# Antibody Fv swaps against a Pseudomonas aeruginosa gp53-like domain-containing protein

Target, the gp53-like domain-containing protein: CQSGVWQQLGAGDLAVFGDDGYTKLPSGLIIQWGSKAVSGAAVTTVPLPMCFPIRLFSATASLEIAGYAGNASERYISGSSNCSITFTTYNNIGRVAYMAIGY

Starting Fv, numbered sequentially along each chain: VH: DVQLVESGGGLVQPGGSRKLSCSASGFTISKDIMHWVRQAPEKGLEWVAYILPVRGIAYYADTVKGRFTISRDDPKNTLFLQMTSLRSEDTAMYYCVRQVPEDENPGGYFWGQGTTLTVSS VL: DIVMTQATSSVPVTPGESVSISCRSSKSLSYEDEPPPLYWFLQRPGQSPQLLIYRASNRASGVPDRFSGSGSGTAFTLTISRLEAEDVGVYYCMQNFSPPVTFGAGTKLELK

Structure prediction before any mutation:
């Protein structure tokens, strides 16, 4: 086991743990997460905490609704790139949470 | 450049049907929220419908529910409004409107020039 | 449905003056720190509407800085400083917070 220098480099390169963040697995697989507040009908692109070096495999999203007093809301991922997730929201007042996996 | 060109209006009798078209260029309509908005002669703007990107989920104003259908042909980059059971109060200029994705500049709305529908005996 | 009210239907104006146009919504358009989905359009005579302000306070591309928007919750204002003759027409506010999308009835600016 080694000094703080080795641990800092390894930890900082491998993961960022926060409300938005990522972790790199030993296999090279990367898991990322985050969220974005939305209001109204919109197409919104959110940058990922980091760009996938090679390819985003899959992403999923869910919606938390706060202060809404109406019909059921629609939300879905309507686009993506190695660096971003695009959401479409409809009749939304809430926060879209996502998780993306790739390498 | 972004262009939206509406067509298909004209004179129709009450109870009749008509399909409006909006040809889009300079962007991919299946990636944006697309609207129809109308304006009766000498009146204000009235939203008619919109269609969401990709899955094509649609929402309608109460005044047109059950009579109008918004749709698109993605290979042709064309938006449609199929109208049935037309009434005199449907007489208006019909605009095709692109709602720009939030991450794009200017983050707003682009309107076509409109096509006029007249419902009269 | 969210009702958008523009209480003033017509305002006679003179070039060079400053003018404010009000818009009220029947329901708050606020959520967290998100800019309200409130939009301002200008329709000049014989033309299609043109976006001026998006999300309450952001000028659309190409719109002169004499146009500004403000407000939150249920009350919104469009201000035109040093009005020019080409600024005449009908101004509409619109909400896209919750369907159905709704517009105000419009406020017409006319030269005196």
């Amino acid at each position: 086991c080694q000094s703080g220098v080795w641990q800092q480099l390894g930890a900082g390169d491998l993961a960022v743990f926060g409300d938005d963040g990522y972790t790199k697995l030993p296999s090279g697989l990367i898991i990322q997460w985050g969220s974005k507040a939305v209001s109204g009908a919109a197409v919104t692109t959110v940058p990922l905490p980091m760009c996938f070096p090679i390819r985003l495999f899959s992403a999923t999203a869910s919606l938390e609704i706060a202060g809404y007093a109406g019909n059921a809301s629609e939300r879905y991922i309507s686009g993506s790139s190695n660096c971003s997730i695009t959401f479409t929201t409809y009749n939304n007042i809430g926060r879209v949470a996502y998780m993306a996996i790739g390498y | 450049d972004v262009q939206l060109v509406e067509s298909g209006g004209g004179l129709v009798q009450p109870g009749g049907s008509r399909k409006l078209s909006c040809s889009a260029s300079g962007f991919t309509i299946s990636k944006d929220i697309m609207h129809w908005v109308r304006q009766a002669p000498e009146k204000g703007l009235e939203w008619v419908a919109y269609i969401l990107p990709v899955r094509g989920i649609a929402y309608y104003a109460d005044t047109v529910k059950g009579r109008f259908t918004i749709s698109r042909d993605d290979p042709k980059n064309t938006l449609f409004l199929q109208m049935t059971s037309l009434r005199s109060e449907d007489t208006a200029m019909y605009y095709c409107v692109r709602q720009v994705p939030e991450d794009e500049n200017p983050g707003g709305y682009f309107w076509g020039q409109g096509t006029t529908l007249t419902v009269s005996s | 449905d969210i009702v958008m009210t523009q209480a003033t239907s017509s305002v006679p104006v003179t070039p060079g003056e400053s003018v404010s146009i009000s818009c009220r919504s029947s329901k708050s358009l606020s959520y967290e720190d998100e800019p309200p989905p409130l939009y301002w359009f200008l329709q000049r005579p014989g033309q299609s509407p043109q976006l001026l302000i998006y999300r309450a306070s952001n000028r659309a591309s190409g719109v002169p800085d004499r146009f500004s928007g403000s407000g939150s919750g249920t009350a919104f204002t469009l201000t035109i400083s040093r009005l020019e003759a080409e600024d005449v027409g009908v101004y509409y506010c619109m909400q896209n917070f919750s369907p159905p999308v709704t517009f105000g009835a419009g406020t017409k600016l006319e030269l005196k």

All structures and binding outcomes here come from computation rather than experiment.

## Trial 1: light-chain N96L

The light-chain N96L variant looks like a worse predicted binder than the reference, the best design so far and currently the starting Fv. In CDR-L3, N96 hydrogen-bonds to the backbone of target A41 through both its backbone and its side chain. Leucine has no polar side-chain group, which may explain why the variant finds no reliable pose.

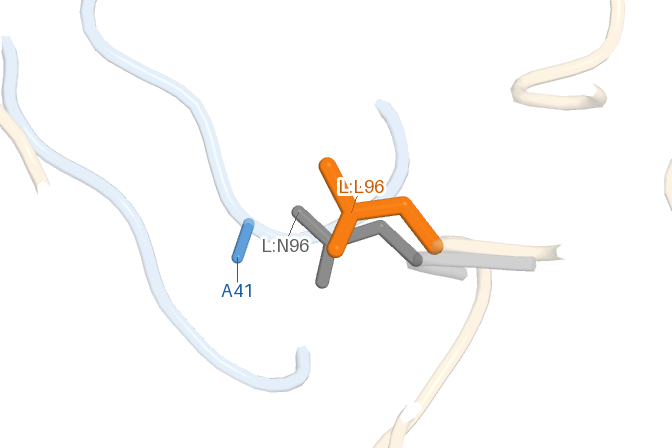
Light-chain N96L by target A41, with the old side chain gray, the new one orange and target residues blue. In every panel, a dashed line is a polar contact in that particular model; the discussion ignores those that don't recur across predictions.

## Trial 2: light-chain E34Q

Adding light-chain E34Q should make little difference to predicted binding, and the reference stays. E34, in CDR-L1, forms a salt bridge with target K36 and rests against A37 and V38. Neutral glutamine keeps only the A37 contact, so the charge pair appears dispensable.

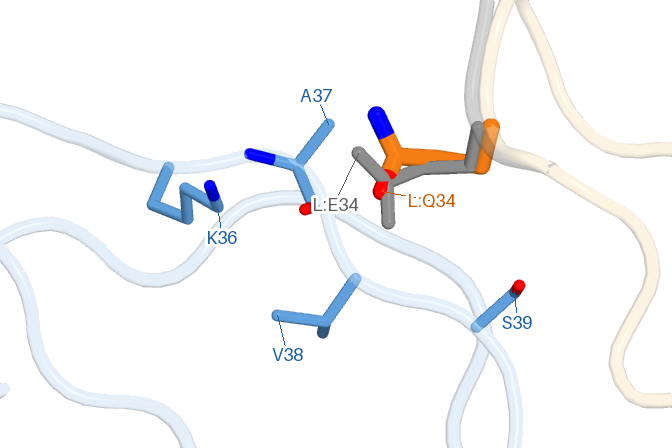
Light-chain E34Q with target K36, A37, V38 and S39.

## Trial 3: light-chain N96D and P99N

For light-chain N96D with P99N, the computed result is a loss relative to the reference. The variant has no dependable pose. Aspartate cannot donate a side-chain hydrogen bond to target A41, while asparagine replaces a rigid CDR-L3 proline lying against target N91. Either swap could be responsible.

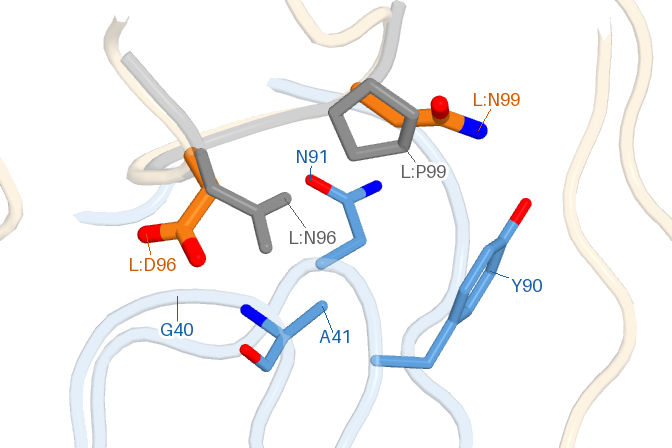
Light-chain N96D and P99N, overlaid on the earlier pose, with target G40, A41, Y90 and N91.

## Trial 4: light-chain F97Y

The light-chain F97Y variant's affinity is estimated to be close to the reference's, and the swap is not kept. In CDR-L3, F97 leans on target I93, whereas tyrosine only grazes G40, N91, N92 and I93. An aromatic ring seems to serve here with or without a hydroxyl.

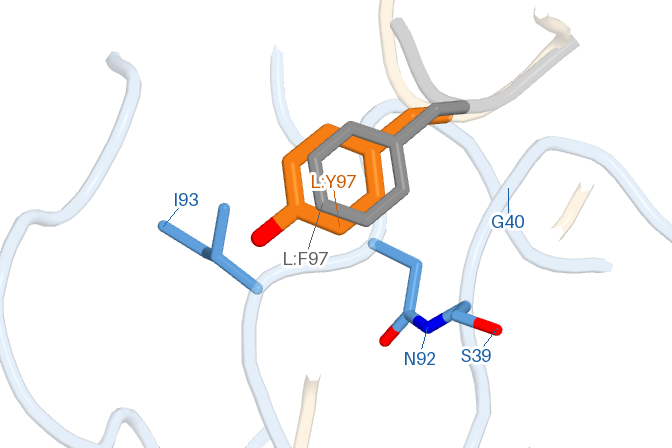
Light-chain F97Y with target S39, G40, N92 and I93.

## Trial 5: light-chain R55G

The predicted effect of light-chain R55G is unfavorable for binding. This CDR-L2 arginine hydrogen-bonds to both the side chain and the backbone of target S39. Glycine removes that reach and adds flexibility, either of which could explain why the variant cannot be placed with confidence.

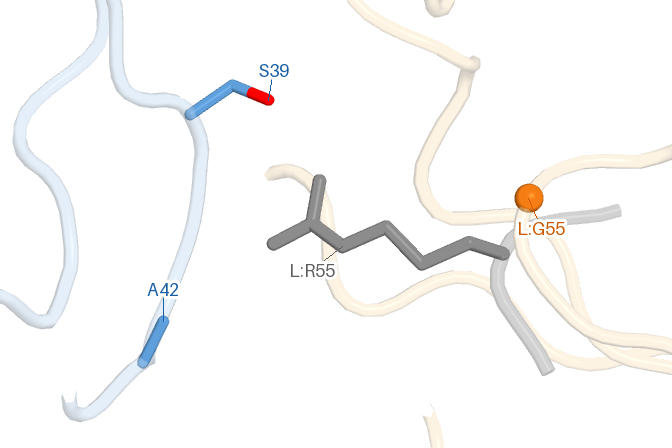
Light-chain R55G with target S39 and A42.

## Trial 6: light-chain N96M

With light-chain N96M, the Fv is expected to bind less tightly. No convincing pose emerges. Methionine is more flexible than leucine but likewise cannot reproduce the amide's bond to the backbone of target A41, which points to polar chemistry as the missing ingredient.

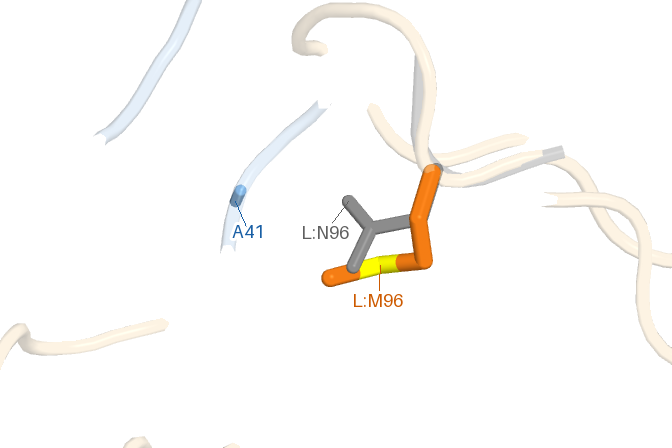
Light-chain N96M beside target A41.

## Trial 7: light-chain P37H and N96V

The light-chain P37H and N96V variant looks like a weaker predicted binder than the reference. P37, in CDR-L1, only skims target S39 and G40, and valine at 96 again removes the amide facing target A41. The uncertain pose fits the earlier N96 swaps, but histidine's share cannot be separated out.

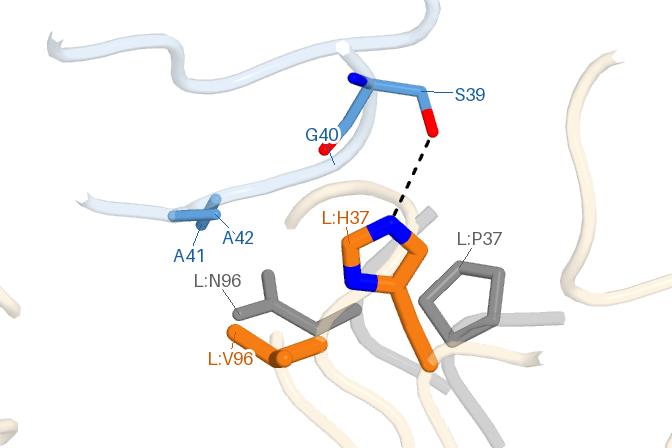
Light-chain P37H and N96V with target S39, G40, A41 and A42.

## Trial 8: heavy-chain I33V and light-chain Y31R

Adding heavy-chain I33V and light-chain Y31R should weaken predicted binding. I33, in CDR-H1, covers target A41, A42 and V43, while Y31, in CDR-L1, covers A37, I93 and G94. The variant has no settled pose. Valine may leave a gap, or arginine may suit its largely nonpolar patch poorly, especially with target R95 nearby.

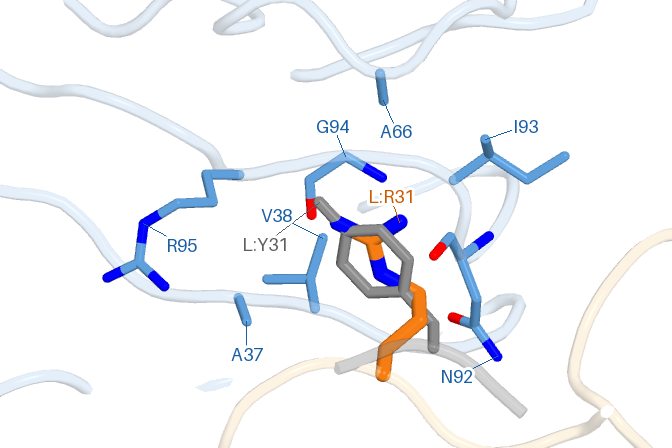
Light-chain Y31R among target residues including A37, I93, G94 and R95.

## Trial 9: heavy-chain P53L and light-chain Y31L

For heavy-chain P53L with light-chain Y31L, modelled binding falls below the reference. P53, in CDR-H2, sits against target V43 and T88, and its backbone hydrogen-bonds to Y76. The swaps remove both this loop constraint and the flat ring over target A37, I93 and G94. Either loss might account for the unreliable pose.

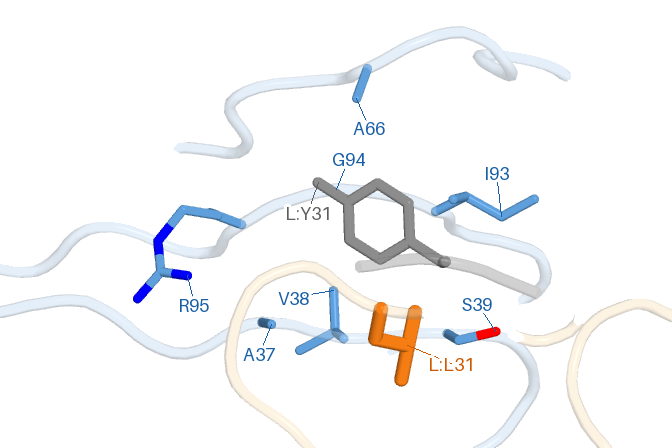
Light-chain Y31L among target residues including A37, I93, G94 and R95.

## Trial 10: heavy-chain P101M

The heavy-chain P101M variant's affinity is estimated to be lower than the reference's. P101, in CDR-H3, touches target V43, and its neighbor E102 pairs with that residue's backbone. With methionine the pose becomes uncertain, perhaps because a long side chain crowds this close approach.

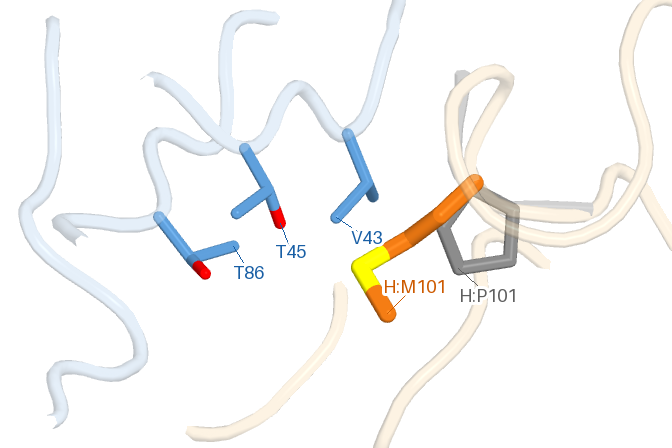
Heavy-chain P101M with target V43, T45 and T86.

## Trial 11: light-chain S98F

The predicted effect of light-chain S98F is strongly favorable, and this variant becomes the reference. Serine at this CDR-L3 position hardly reaches target N91, whereas phenylalanine meets Y68 and I93, probably covering nonpolar surface that was going unused.

Light-chain F97 also gains a backbone-to-backbone hydrogen bond with target G40. Heavy-chain L52 shifts from target Y76 and Y90 toward E74, and light-chain E34 loses its salt bridge to target K36, another sign that this pair matters little.

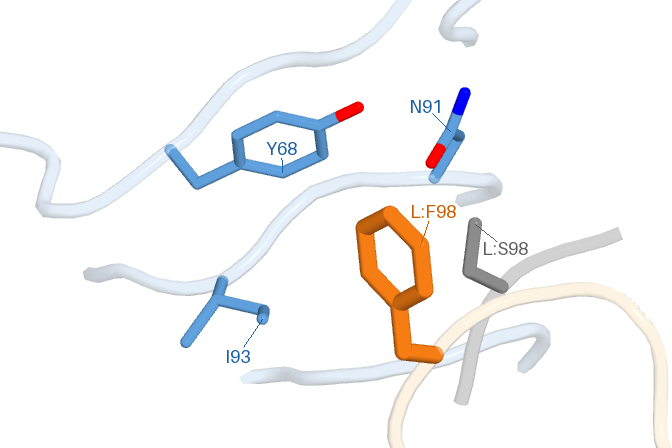
Light-chain S98F with target Y68, N91 and I93.

## Trial 12: heavy-chain R55N

With heavy-chain R55N, the Fv is expected to bind more tightly, so the swap joins S98F in the reference. The CDR-H2 arginine simply lies against target Y76. Asparagine keeps that contact and adds a hydrogen bond to it, a plausible source of the gain. Elsewhere, light-chain P99 picks up target G40, while heavy-chain L52 loses target T88 and light-chain F98 loses target Y68.

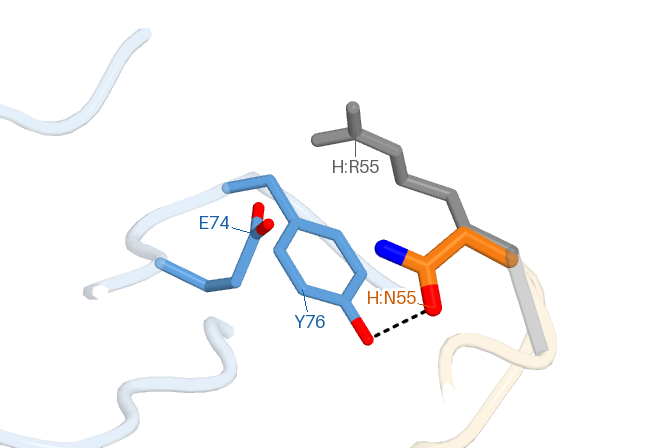
Heavy-chain R55N with target E74 and Y76.

## Trial 13: heavy-chain L52F and P101W

The heavy-chain L52F and P101W variant looks like a far worse predicted binder than the reference. L52, in CDR-H2, fits against target E74 and Y90, and P101 against V43. Both swaps add bulk where the surfaces already meet, so crowding may explain the lack of a credible pose, though neither swap is isolated.

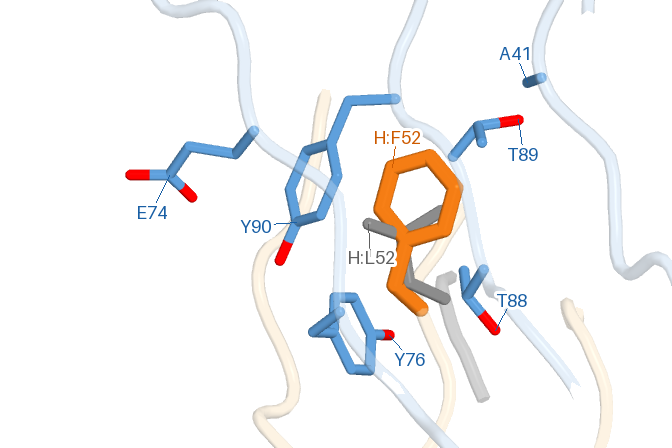
Heavy-chain L52F among target residues including E74, Y76, T88 and Y90.

## Trial 14: light-chain F97G

Adding light-chain F97G should make predicted binding much weaker. F97 now contacts target S39 and I93, with its backbone bonded to G40. Glycine leaves no trustworthy pose. Since tyrosine was tolerated earlier, the ring probably matters both for filling space and for holding the loop in position.

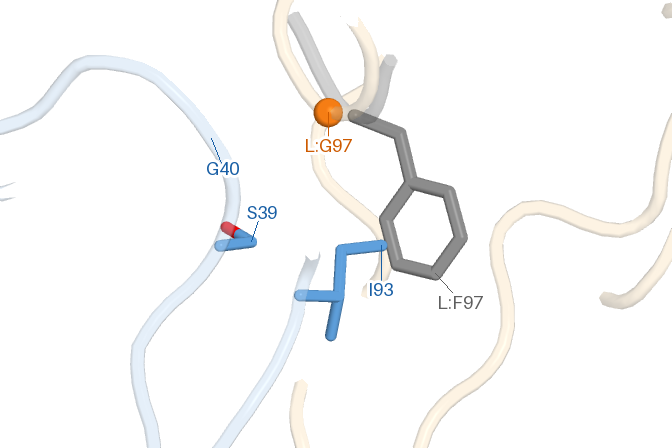
Light-chain F97G with target S39, G40 and I93.

## Trial 15: heavy-chain Y50P and light-chain Y31F

For heavy-chain Y50P with light-chain Y31F, the computed result is a gain, and both swaps enter the reference. Y50, in CDR-H2, contacts target A41 and Y90, while proline only brushes Y90. F31 keeps tyrosine's contacts with target A37, I93, G94 and R95 but gives up a hydrogen bond that Y31 had by now formed to the R95 backbone.

Heavy-chain Y59 gains contact with target A72, and light-chain E32 nestles against target R95. The swapped residues themselves only lose contacts, so the gain has no clear explanation, and neither can take the credit alone.

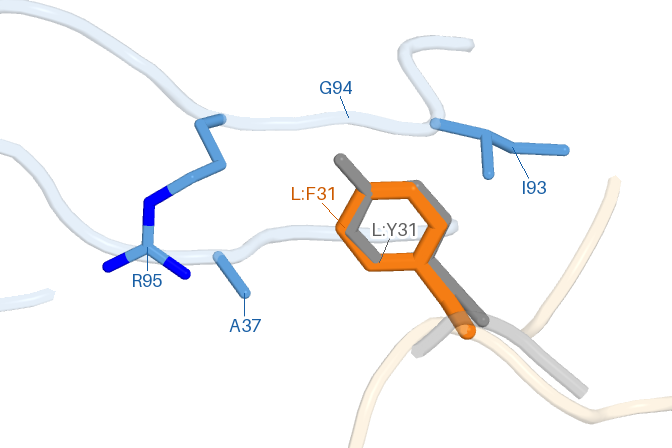
Light-chain Y31F with target A37, I93, G94 and R95.

## Trial 16: heavy-chain P101N

The heavy-chain P101N variant's affinity is estimated to be about that of the reference, which stays. Asparagine retains the contact with target V43, although light-chain F31 loses touch with target R95. Alongside the methionine and tryptophan variants, this suggests that compactness matters more here than proline's ring.

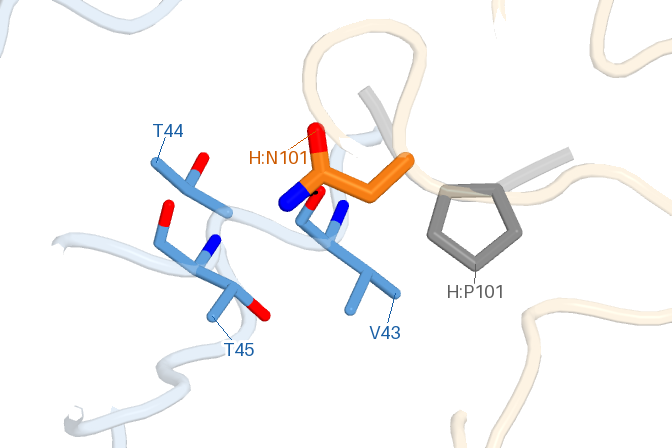
Heavy-chain P101N with target V43, T44 and T45.

## Trial 17: heavy-chain L52M and Y59W

The predicted effect of heavy-chain L52M with Y59W is strongly unfavorable. L52 now touches target E74, Y76 and Y90, but methionine keeps only Y90. Tryptophan at 59, also in CDR-H2, stays on target Y90 and reaches E74, but loses tyrosine's contact with A72 and the hydrogen bond to its backbone.

Heavy-chain I57 also leaves target E74, and light-chain F31 and E32 lose close contact with target R95. Together the swaps seem to disturb the fit well beyond their own loop.

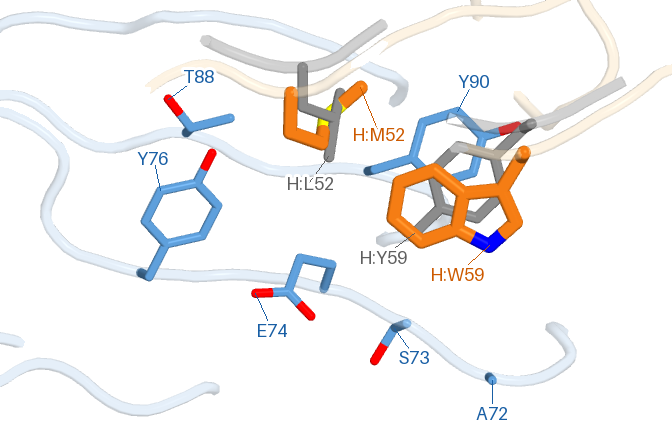
Heavy-chain L52M and Y59W with target A72, S73, E74, Y76, T88 and Y90.

## Trial 18: light-chain F98G and P99D

With light-chain F98G and P99D, the Fv is expected to bind far less tightly. In the current reference F98 again lies against target Y68, whereas glycine scarcely reaches N91. Aspartate keeps proline's contacts with target Y90 and N91 and adds a hydrogen bond to Y90, but loses G40.

Heavy-chain Y59 trades its bond to target A72 for one to E74, and light-chain F31 loses target R95. The new hydrogen bonds evidently do not compensate. Losing the ring is a likely cause given trial 11, though P99D may contribute.

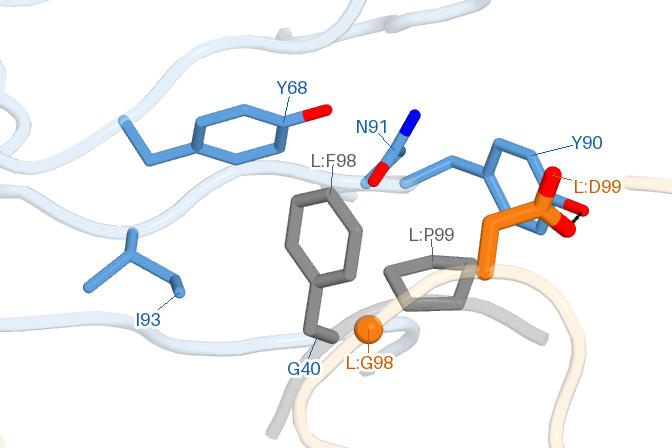
Light-chain F98G and P99D with target G40, Y68, Y90, N91 and I93.

## The resulting design and what this target wants

The best design comes from trial 15 and carries heavy-chain Y50P and R55N with light-chain Y31F and S98F. It is predicted to bind far better than the start, with moderate confidence in the modelled interface.

Final Fv: VH: DVQLVESGGGLVQPGGSRKLSCSASGFTISKDIMHWVRQAPEKGLEWVAPILPVNGIAYYADTVKGRFTISRDDPKNTLFLQMTSLRSEDTAMYYCVRQVPEDENPGGYFWGQGTTLTVSS VL: DIVMTQATSSVPVTPGESVSISCRSSKSLSFEDEPPPLYWFLQRPGQSPQLLIYRASNRASGVPDRFSGSGSGTAFTLTISRLEAEDVGVYYCMQNFFPPVTFGAGTKLELK

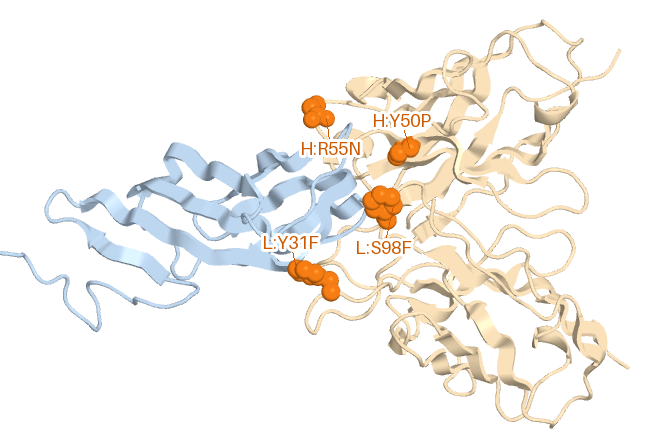
The final complex, target pale blue and Fv pale orange, with side chains that differ from the start as orange spheres.

The predictions favor aromatic rings at light-chain 97 and 98, facing target I93 and Y68, with phenylalanine at 98 giving the largest single-swap gain. A ring at light-chain 31 also appears to suit the A37, I93, G94 and R95 patch, although that position only changed in pairs.

They also favor short amides in the right places: light-chain N96 at the backbone of target A41, and heavy-chain N55 at target Y76. Heavy-chain 101 seems to need a compact residue beside target V43. The paired trials support keeping heavy-chain I33, L52, P53 and Y59 and light-chain P99, without showing that each is essential.

The predictions argue against nonpolar replacements for light-chain N96, glycine in place of the CDR-L3 rings, and extra bulk at snug heavy-chain contacts. Removing light-chain R55 hurts in the starting design, though its S39 bonds are absent from the final model. The charge on light-chain E34 appears optional.